Client: An arginine stands out in one loop of my target, just after a pair of alanines. The protein is a bacterial DUF2188 domain-containing protein: MSKRIHVVPHGSGWATRREGAARVGSTHNTQADATQAARGTAVRERGEVIIHRPDGRIRDANSYGNDPFPPKG

My starting antibody Fv is: VH: QVQLRESGPGLVKPSQTLSLTCTVSGDSITSGDYLWNWIRQRPGRGLEWIGYIDVDGYAFYNPSLRSRIAISLETAKNQLSLRLSSVSAADTAIYYCARLDEEDDDDDTTSYLEFWGQGTLVTVSS VL: DIQMTQSPSSLSASVGDRVTITCRASHNFGNNLNWYQQKPGKAPKLLIYAISKLQSGVPSRFSGSGSRTDFTLTISSLQPEDFAAYYCQQSGTLLYTFGQGTRLEIK

The predicted pose of the binder on its target:
């Protein structure tokens, strides 16, 4: 199964959350840091990263099922 | 087995704040990693998700209602609460609380609203 | 956010019929698609979770299928106690969504 990792608002910062999970995975001060963590997981698991807005909505269509991040560089 | 029961005023006047309580029995509200949800159903309409709160007290809301909602935990009383401000007739509904459970199986995490309260009707009327 | 549209909004069917209700999502949200049954005056009851997994105590005539944005609830042989409203719901994203519901009536 494809694994999807969400980047969500959490308190005054951001967190990763596996799709469907009730509990966050890791917490971060910035969306960029949470996205980097989610990206690492998505590359290893051949999954996708879904980025959310501060209000909780998904940010854009590219976050809904785009391919994994390009090869690391 | 966990049981949920909603309680509230029944009747609320327009522009006031609707306050509801969901009392949980048979389990501690903080004993697991559950999400505690509020859902409502307007007369003749479908189910509308309002929001949920996690055990750490972080709440997440339906964007269409977000500016008017507050969900909180009252851990000493084993309750969660809903406050909805500036109500109108459009907020007349049966309000349910529900616990989101999760199942973790290999590569999958799945979640669903397994336990529901019986619902409580709130009417907004002059 | 994810919009969920059910079809049909209502239908009439006879006992013994095969009934199909569809749920279409605006975006792929993964596999956390759940189905609930609600009888008049009662709270919703979970029937199926994770697209196709049958909740304990639910009769085997209920089944779920689908992928990506298109999902189906099927009742293989309709029984008198199946007249109810049915809702799809996603819990895959941060903010949950219900379909608008399908009312099933006996003809």
């Amino acid at each position: 199964m494809s694994k999807r990792i969400h980047v969500v608002p959490h308190g005054s910062g951001w967190a990763t959350r596996r799709e469907g999970a009730a509990r966050v995975g890791s917490t971060h001060n910035t969306q960029a840091d949470a996205t980097q963590a989610a990206r690492g997981t998505a590359v290893r698991e051949r999954g996708e990263v879904i980025i959310h807005r501060p209000d909780g909505r998904i940010r854009d269509a590219n976050s809904y099922g785009n391919d994994p991040f390009p090869p690391k560089g | 087995q966990v049981q949920l029961r909603e309680s509230g005023p029944g009747l609320v006047k327009p522009s006031q704040t609707l306050s509801l309580t969901c009392t949980v029995s048979g389990d501690s509200i903080t004993s697991g990693d559950y999400l505690w949800n509020w859902i409502r159903q307007r007369p003749g309409r479908g189910l509308e998700w309002i929001g949920y709160i996690d055990v750490d007290g972080y709440a997440f809301y339906n964007p269409s209602l977000r500016s008017r909602i507050a969900i909180s935990l009252e851990t000493a009383k084993n309750q969660l609460s809903l406050r909805l401000s500036s109500v109108s007739a459009a907020d007349t509904a049966i309000y349910y609380c529900a616990r989101l459970d999760e199942e973790d199986d290999d590569d999958d995490t799945t979640s669903y609203l397994e336990f529901w309260g019986q619902g409580t009707l709130v009417t907004v009327s002059s | 956010d994810i919009q969920m549209t059910q079809s049909p909004s209502s239908l009439s069917a006879s006992v013994g019929d095969r009934v199909t209700i569809t749920c279409r999502a605006s975006h792929n949200f993964g596999n956390n698609l759940n189905w609930y049954q609600q009888k008049p005056g009662k709270a919703p009851k979970l029937l199926i979770y994770a697209i196709s997994k049958l909740q304990s105590g639910v009769p085997s005539r209920f089944s779920g299928s689908g992928s990506r944005t298109d999902f189906t609830l099927t009742i293989s042989s309709l029984q008198p106690e199946d007249f109810a409203a049915y809702y799809c719901q996603q819990s895959g994203t941060l903010l949950y969504t219900f379909g608008q519901g399908t009312r099933l009536e006996i003809k």

Consultant: That is R23, which forms a salt bridge with H:D33. H: and L: mark the antibody's heavy and light chains, each numbered sequentially; target residues have no prefix. All structures and binding effects here are computed, with no experimental measurement behind them.

Client: What does L:L94F do in CDR-L3?

Consultant: It gives a poorer predicted binder. The leucine rests against V8, P9 and G56. A rigid ring may fit badly in these surroundings, though the variant has no reliable pose to check.

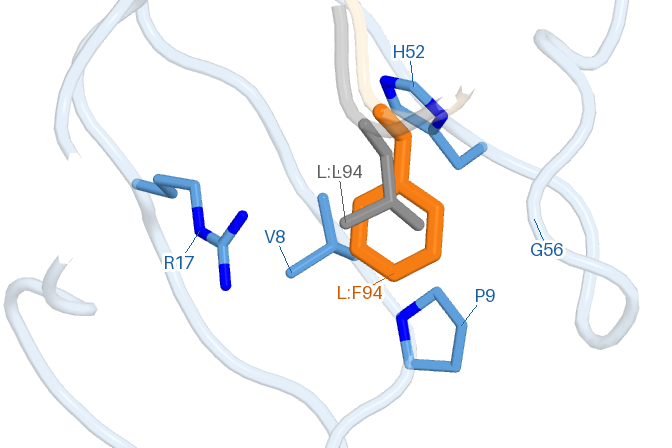
L:L94F near V8, P9 and G56, with the old side chain gray, the new one orange and target residues blue. Each close-up shows one of several predicted models, with close polar atoms joined by dashes; the text goes by what most predictions agree on, which may be fewer bonds.

Client: And H:F60L/L:F29Y, in CDR-H2 and CDR-L1?

Consultant: This is a poorer predicted binder than the start. H:F60 only grazes P9 and R17, as L:F29 does R4 and E19. With the new pose uncertain, those contacts explain little.

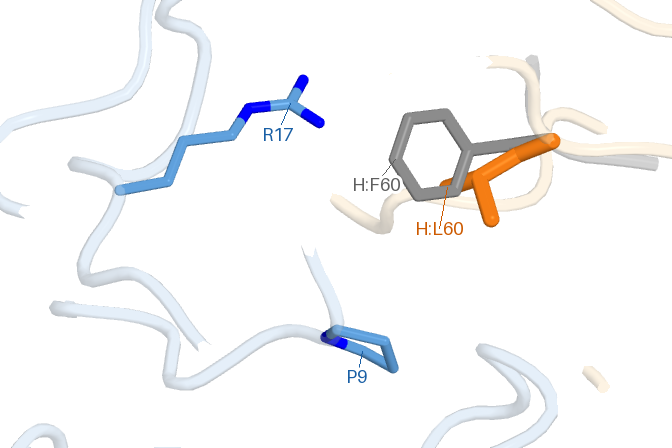
H:F60L beside P9 and R17.

Client: What about H:Y58S/H:E102D/H:S111A?

Consultant: The variant is a poorer predicted binder. In CDR-H2, H:Y58 lies against H10 and G11; in CDR-H3, H:E102 and H:S111 hydrogen-bond to the backbone of A22 and G20, respectively. Alanine lacks serine's hydroxyl, but without a dependable pose no single edit takes the blame.

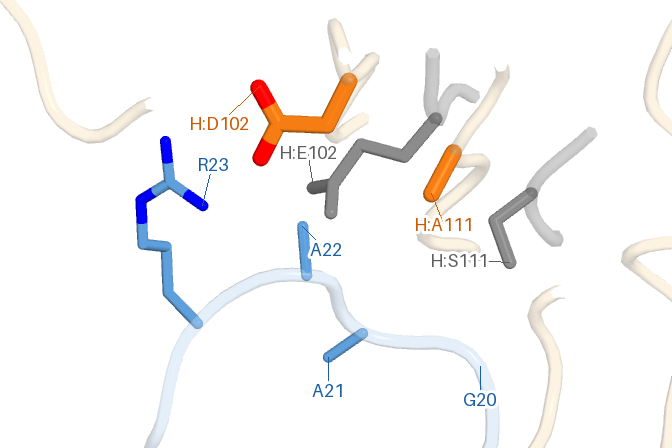
H:E102D and H:S111A along G20 to R23.

Client: How does H:Y58S/H:T109I/L:L94F fare?

Consultant: It is a better predicted binder and becomes the running best. H:S58 keeps H10 contact and adds a hydrogen bond to the G11 backbone. In CDR-H3, H:I109 covers R18, G20 and A21, where threonine met only A21. L:F94 trades the leucine's partners for H6, R17 and E19, whose flat groups and carbon stems can suit a ring. Since L:L94F alone was unfavorable, its setting seems to matter, and the credit belongs to the combination.

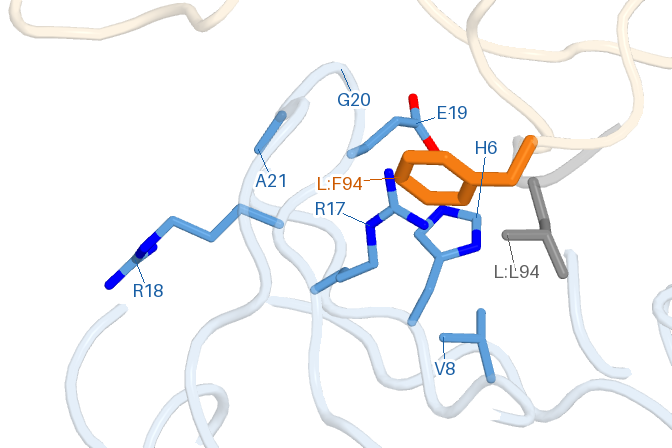
L:L94F among H6, R17 and E19.

Client: On that background, H:L35F/H:E102D?

Consultant: A far poorer predicted binder results. H:L35, in CDR-H1, nestles against A22, and H:E102 bonds to that residue's backbone. A ring might crowd the spot, but no trustworthy pose emerges.

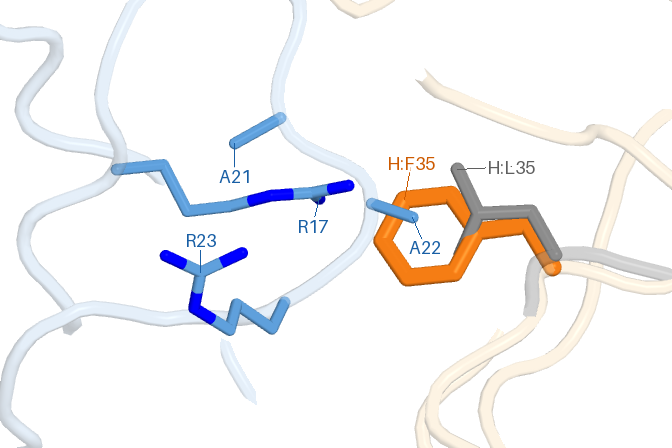
H:L35F near A21, A22 and R23.

Client: What happens with H:T110V/L:N28Q, in CDR-H3 and CDR-L1?

Consultant: The pair makes a better predicted binder, so both edits carry forward. H:T110 brushed G20, whereas valine has no lasting contact; L:N28 skimmed R4 and Y64, and glutamine skims only R4. The benefit may be indirect: H:F60 now meets G56, and H:E102 bonds to the R23 backbone.

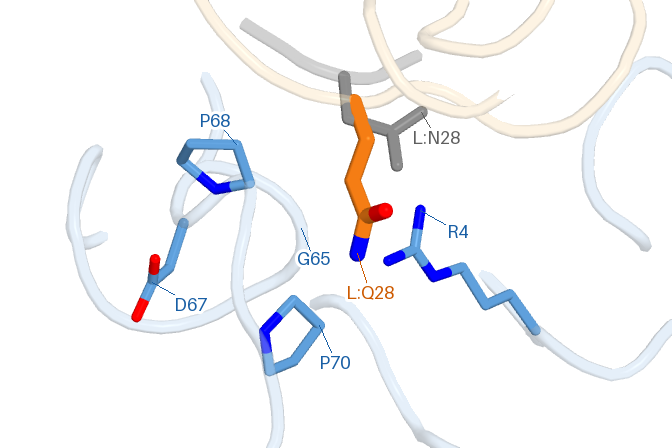
L:N28Q with R4, G65 and D67.

Client: Suppose we add H:S58N?

Consultant: Then it is a far poorer predicted binder. Asparagine hydrogen-bonds to H10 but gives up serine's bond to G11. The pose shifts and H:D56 loses H10, suggesting that the larger amide disturbs the fit along this loop.

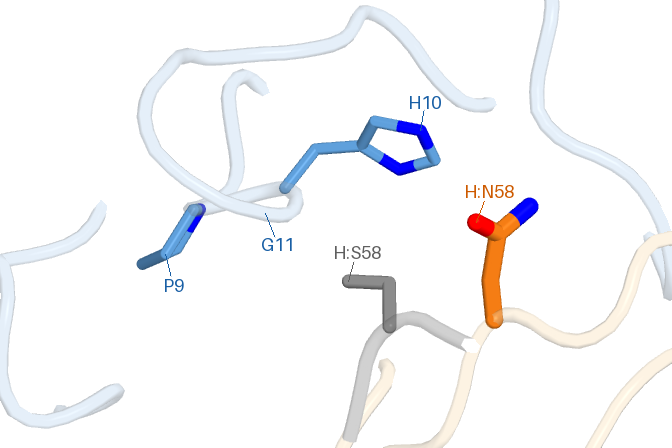
H:S58N beside P9, H10 and G11.

Client: And H:L35I/H:S58Q/L:G30D?

Consultant: Against the running best, that is a much poorer predicted binder, with no settled pose. It alters the A22 and G11 contacts together, and puts an acid in CDR-L1 where glycine lightly touched R4 and E19. Any of these could contribute.

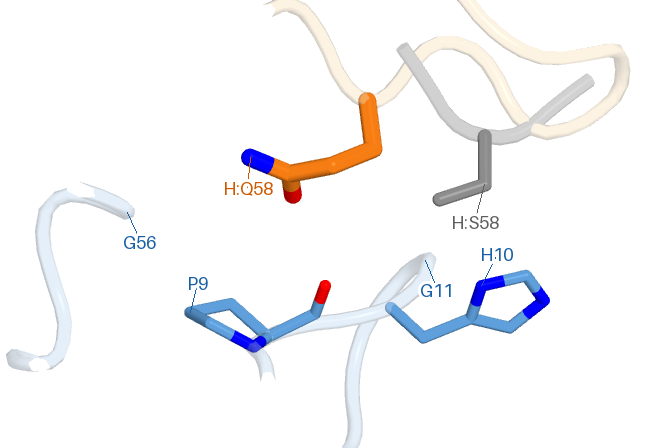
H:S58Q near P9, H10 and G11.

Client: What of H:Y52D/H:D56S/H:S58R, all in CDR-H2?

Consultant: They make a far poorer predicted binder. The antibody binds differently in the model. H:D52 pairs with R57, where tyrosine grazed R17; H:S56 leaves H10 and just reaches N62; H:R58 abandons H10 and G11 for A61, G65 and P68. A new salt bridge apparently cannot repay the lost hold.

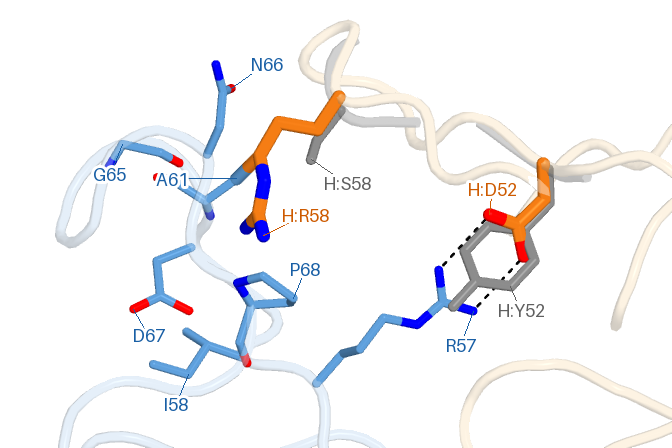
H:S58R and H:Y52D with R57, A61, G65 and P68.

Client: How about H:L35I/H:D104I/H:D107N?

Consultant: This one is a much poorer predicted binder, and its placement is unclear. In CDR-H3, H:D104 forms a salt bridge with R23 that isoleucine cannot make, while H:D107 has no stable partner. Changing the shape against A22 could also matter.

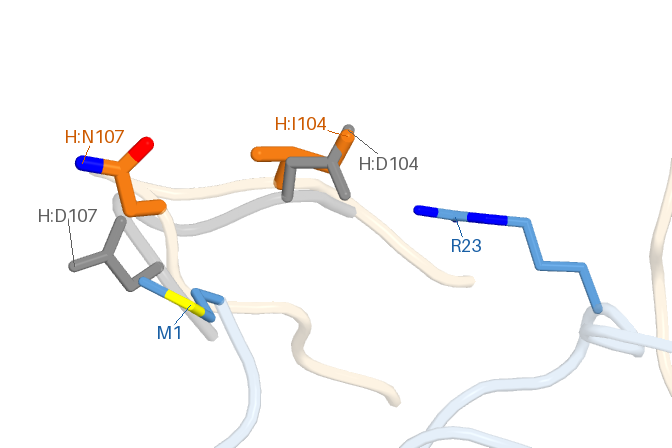
H:D107N and H:D104I with M1 and R23.

Client: And H:E102D by itself?

Consultant: It is a better predicted binder, and the new running best. Glutamate engaged A22 and R23, including a salt bridge; the shorter aspartate keeps only the bond to the A22 backbone. H:D104 also loses its bridge to R23. However, H:I109 regains G20, and L:H27 meets A61 and hydrogen-bonds to N62, so the shorter acid may let the whole Fv settle better. Its earlier losses came with other edits, on other backgrounds.

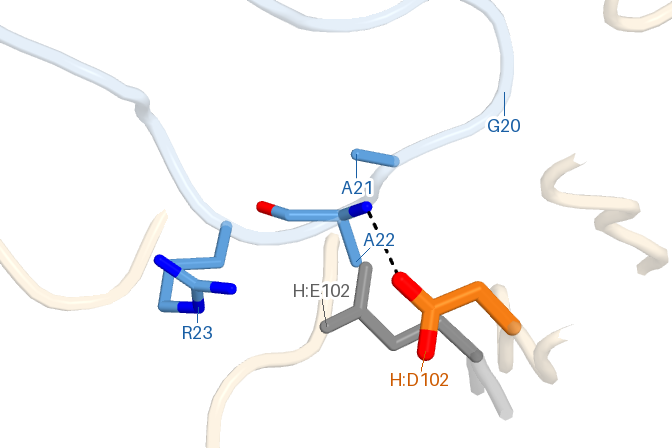
H:E102D along G20 to R23.

Client: What does H:L35D/H:S58R give?

Consultant: A far poorer predicted binder, lacking a credible pose. Charge replaces the hydrophobic contact with A22, and a long arginine replaces the compact serine at H10 and G11. Either could be costly.

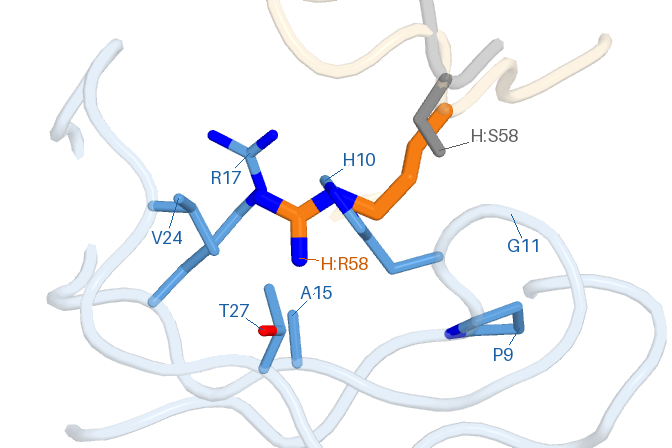
H:S58R near P9, H10, G11 and R17.

Client: What about H:S58I?

Consultant: Isoleucine makes it a much poorer predicted binder. It has no hydroxyl for G11, loses H10 and merely brushes P9, D55 and G56. H:D54 also loses its salt bridge to R17. The position seems to suit a small hydrogen-bonding side chain.

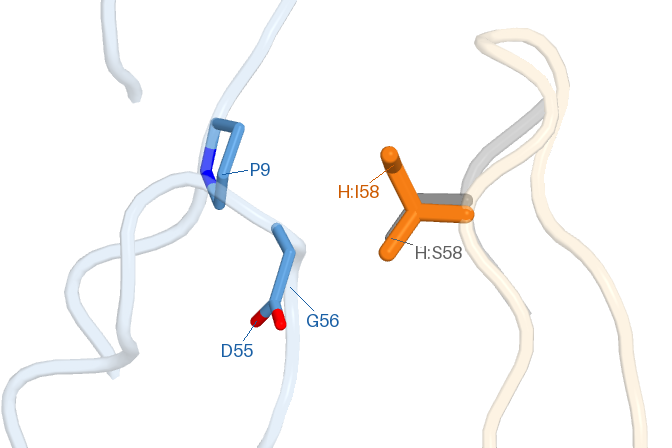
H:S58I with P9, D55 and G56.

Client: And H:Y52E/H:V110K?

Consultant: That variant is a far poorer predicted binder. H:Y52 has slight contact with R17, and H:V110 has no steady partner. Lysine might be unwelcome near this arginine-rich surface, but the pose is too uncertain to tell.

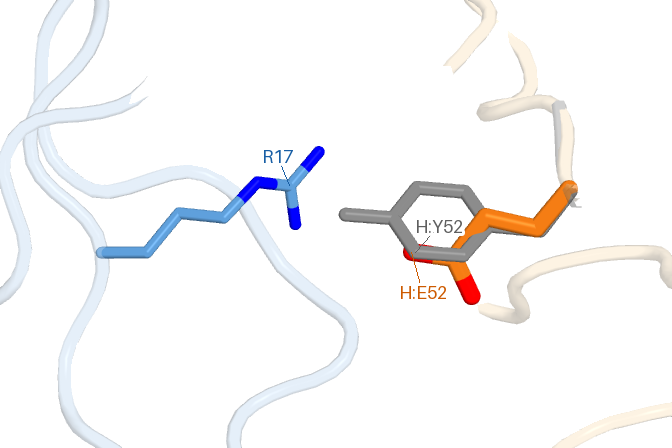
H:Y52E beside R17.

Client: How does L:F94Y/L:L95Q do in CDR-L3?

Consultant: It comes out a much poorer predicted binder. Tyrosine only skims H6, E19 and G20, losing phenylalanine's close fit, and glutamine releases leucine's hold on G56 and R57. The pose moves, and L:H27 leaves A61 and N62. Added polarity probably suits this patch badly.

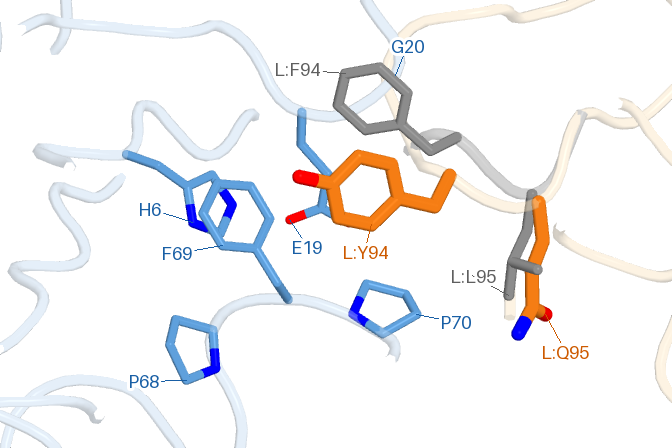
L:F94Y and L:L95Q with H6, E19 and G20.

Client: And H:D108E/L:F94G?

Consultant: The result is a far poorer predicted binder, with no convincing pose. In CDR-H3, H:D108 hardly reaches M1 and S2. Glycine removes the ring lying against H6, R17 and E19, the likelier cause, though it is not isolated.

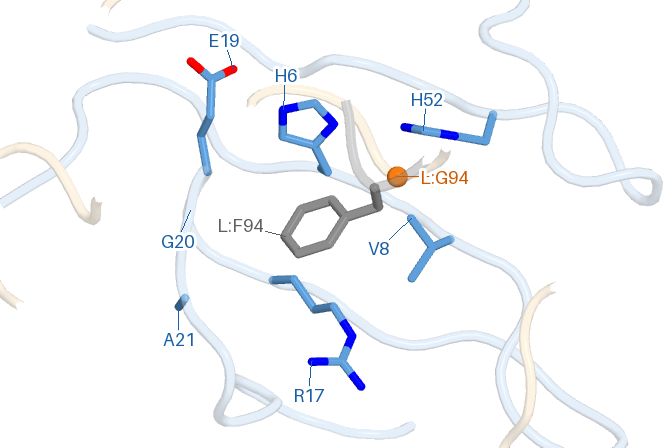
L:F94G among H6, R17 and E19.

Client: Which design is best overall?

Consultant: The one carrying H:Y58S/H:E102D/H:T109I/H:T110V/L:N28Q/L:L94F. It is a far better predicted binder than the start, with a confidently modelled interface: VH: QVQLRESGPGLVKPSQTLSLTCTVSGDSITSGDYLWNWIRQRPGRGLEWIGYIDVDGSAFYNPSLRSRIAISLETAKNQLSLRLSSVSAADTAIYYCARLDDEDDDDDIVSYLEFWGQGTLVTVSS VL: DIQMTQSPSSLSASVGDRVTITCRASHQFGNNLNWYQQKPGKAPKLLIYAISKLQSGVPSRFSGSGSRTDFTLTISSLQPEDFAAYYCQQSGTFLYTFGQGTRLEIK

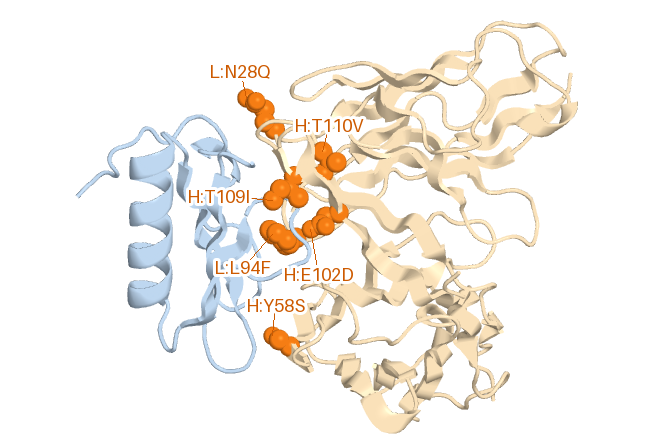
The final complex, with the target pale blue, the binder pale orange and side chains that differ from the start as orange spheres.

Client: What does this target want from a binder?

Consultant: The predictions favor short polar side chains against its loop backbone: H:S58 at G11, H:D102 at A22 and H:S111 at G20. Hydrophobic residues supply the packing: H:L35 on A22, H:F60 on P9 and G56, H:I109 along R18, G20 and A21, and L:L95 on G56 and R57. L:F94 fits against H6, R17 and E19, though it appears in a better design only alongside other edits. Acids meet the arginines, with H:D33 at R23, H:D54 at R17 and L:D1 at R57, while H:D56 and L:H27 hydrogen-bond to H10 and N62.

The predictions argue against enlarging H:S58 in this design. From combined edits only, they also discourage replacing H:L35, making H:Y52 acidic, removing the L:F94 ring or making the L:F94 and L:L95 patch more polar. An extra salt bridge is no reason to accept a disturbed fit.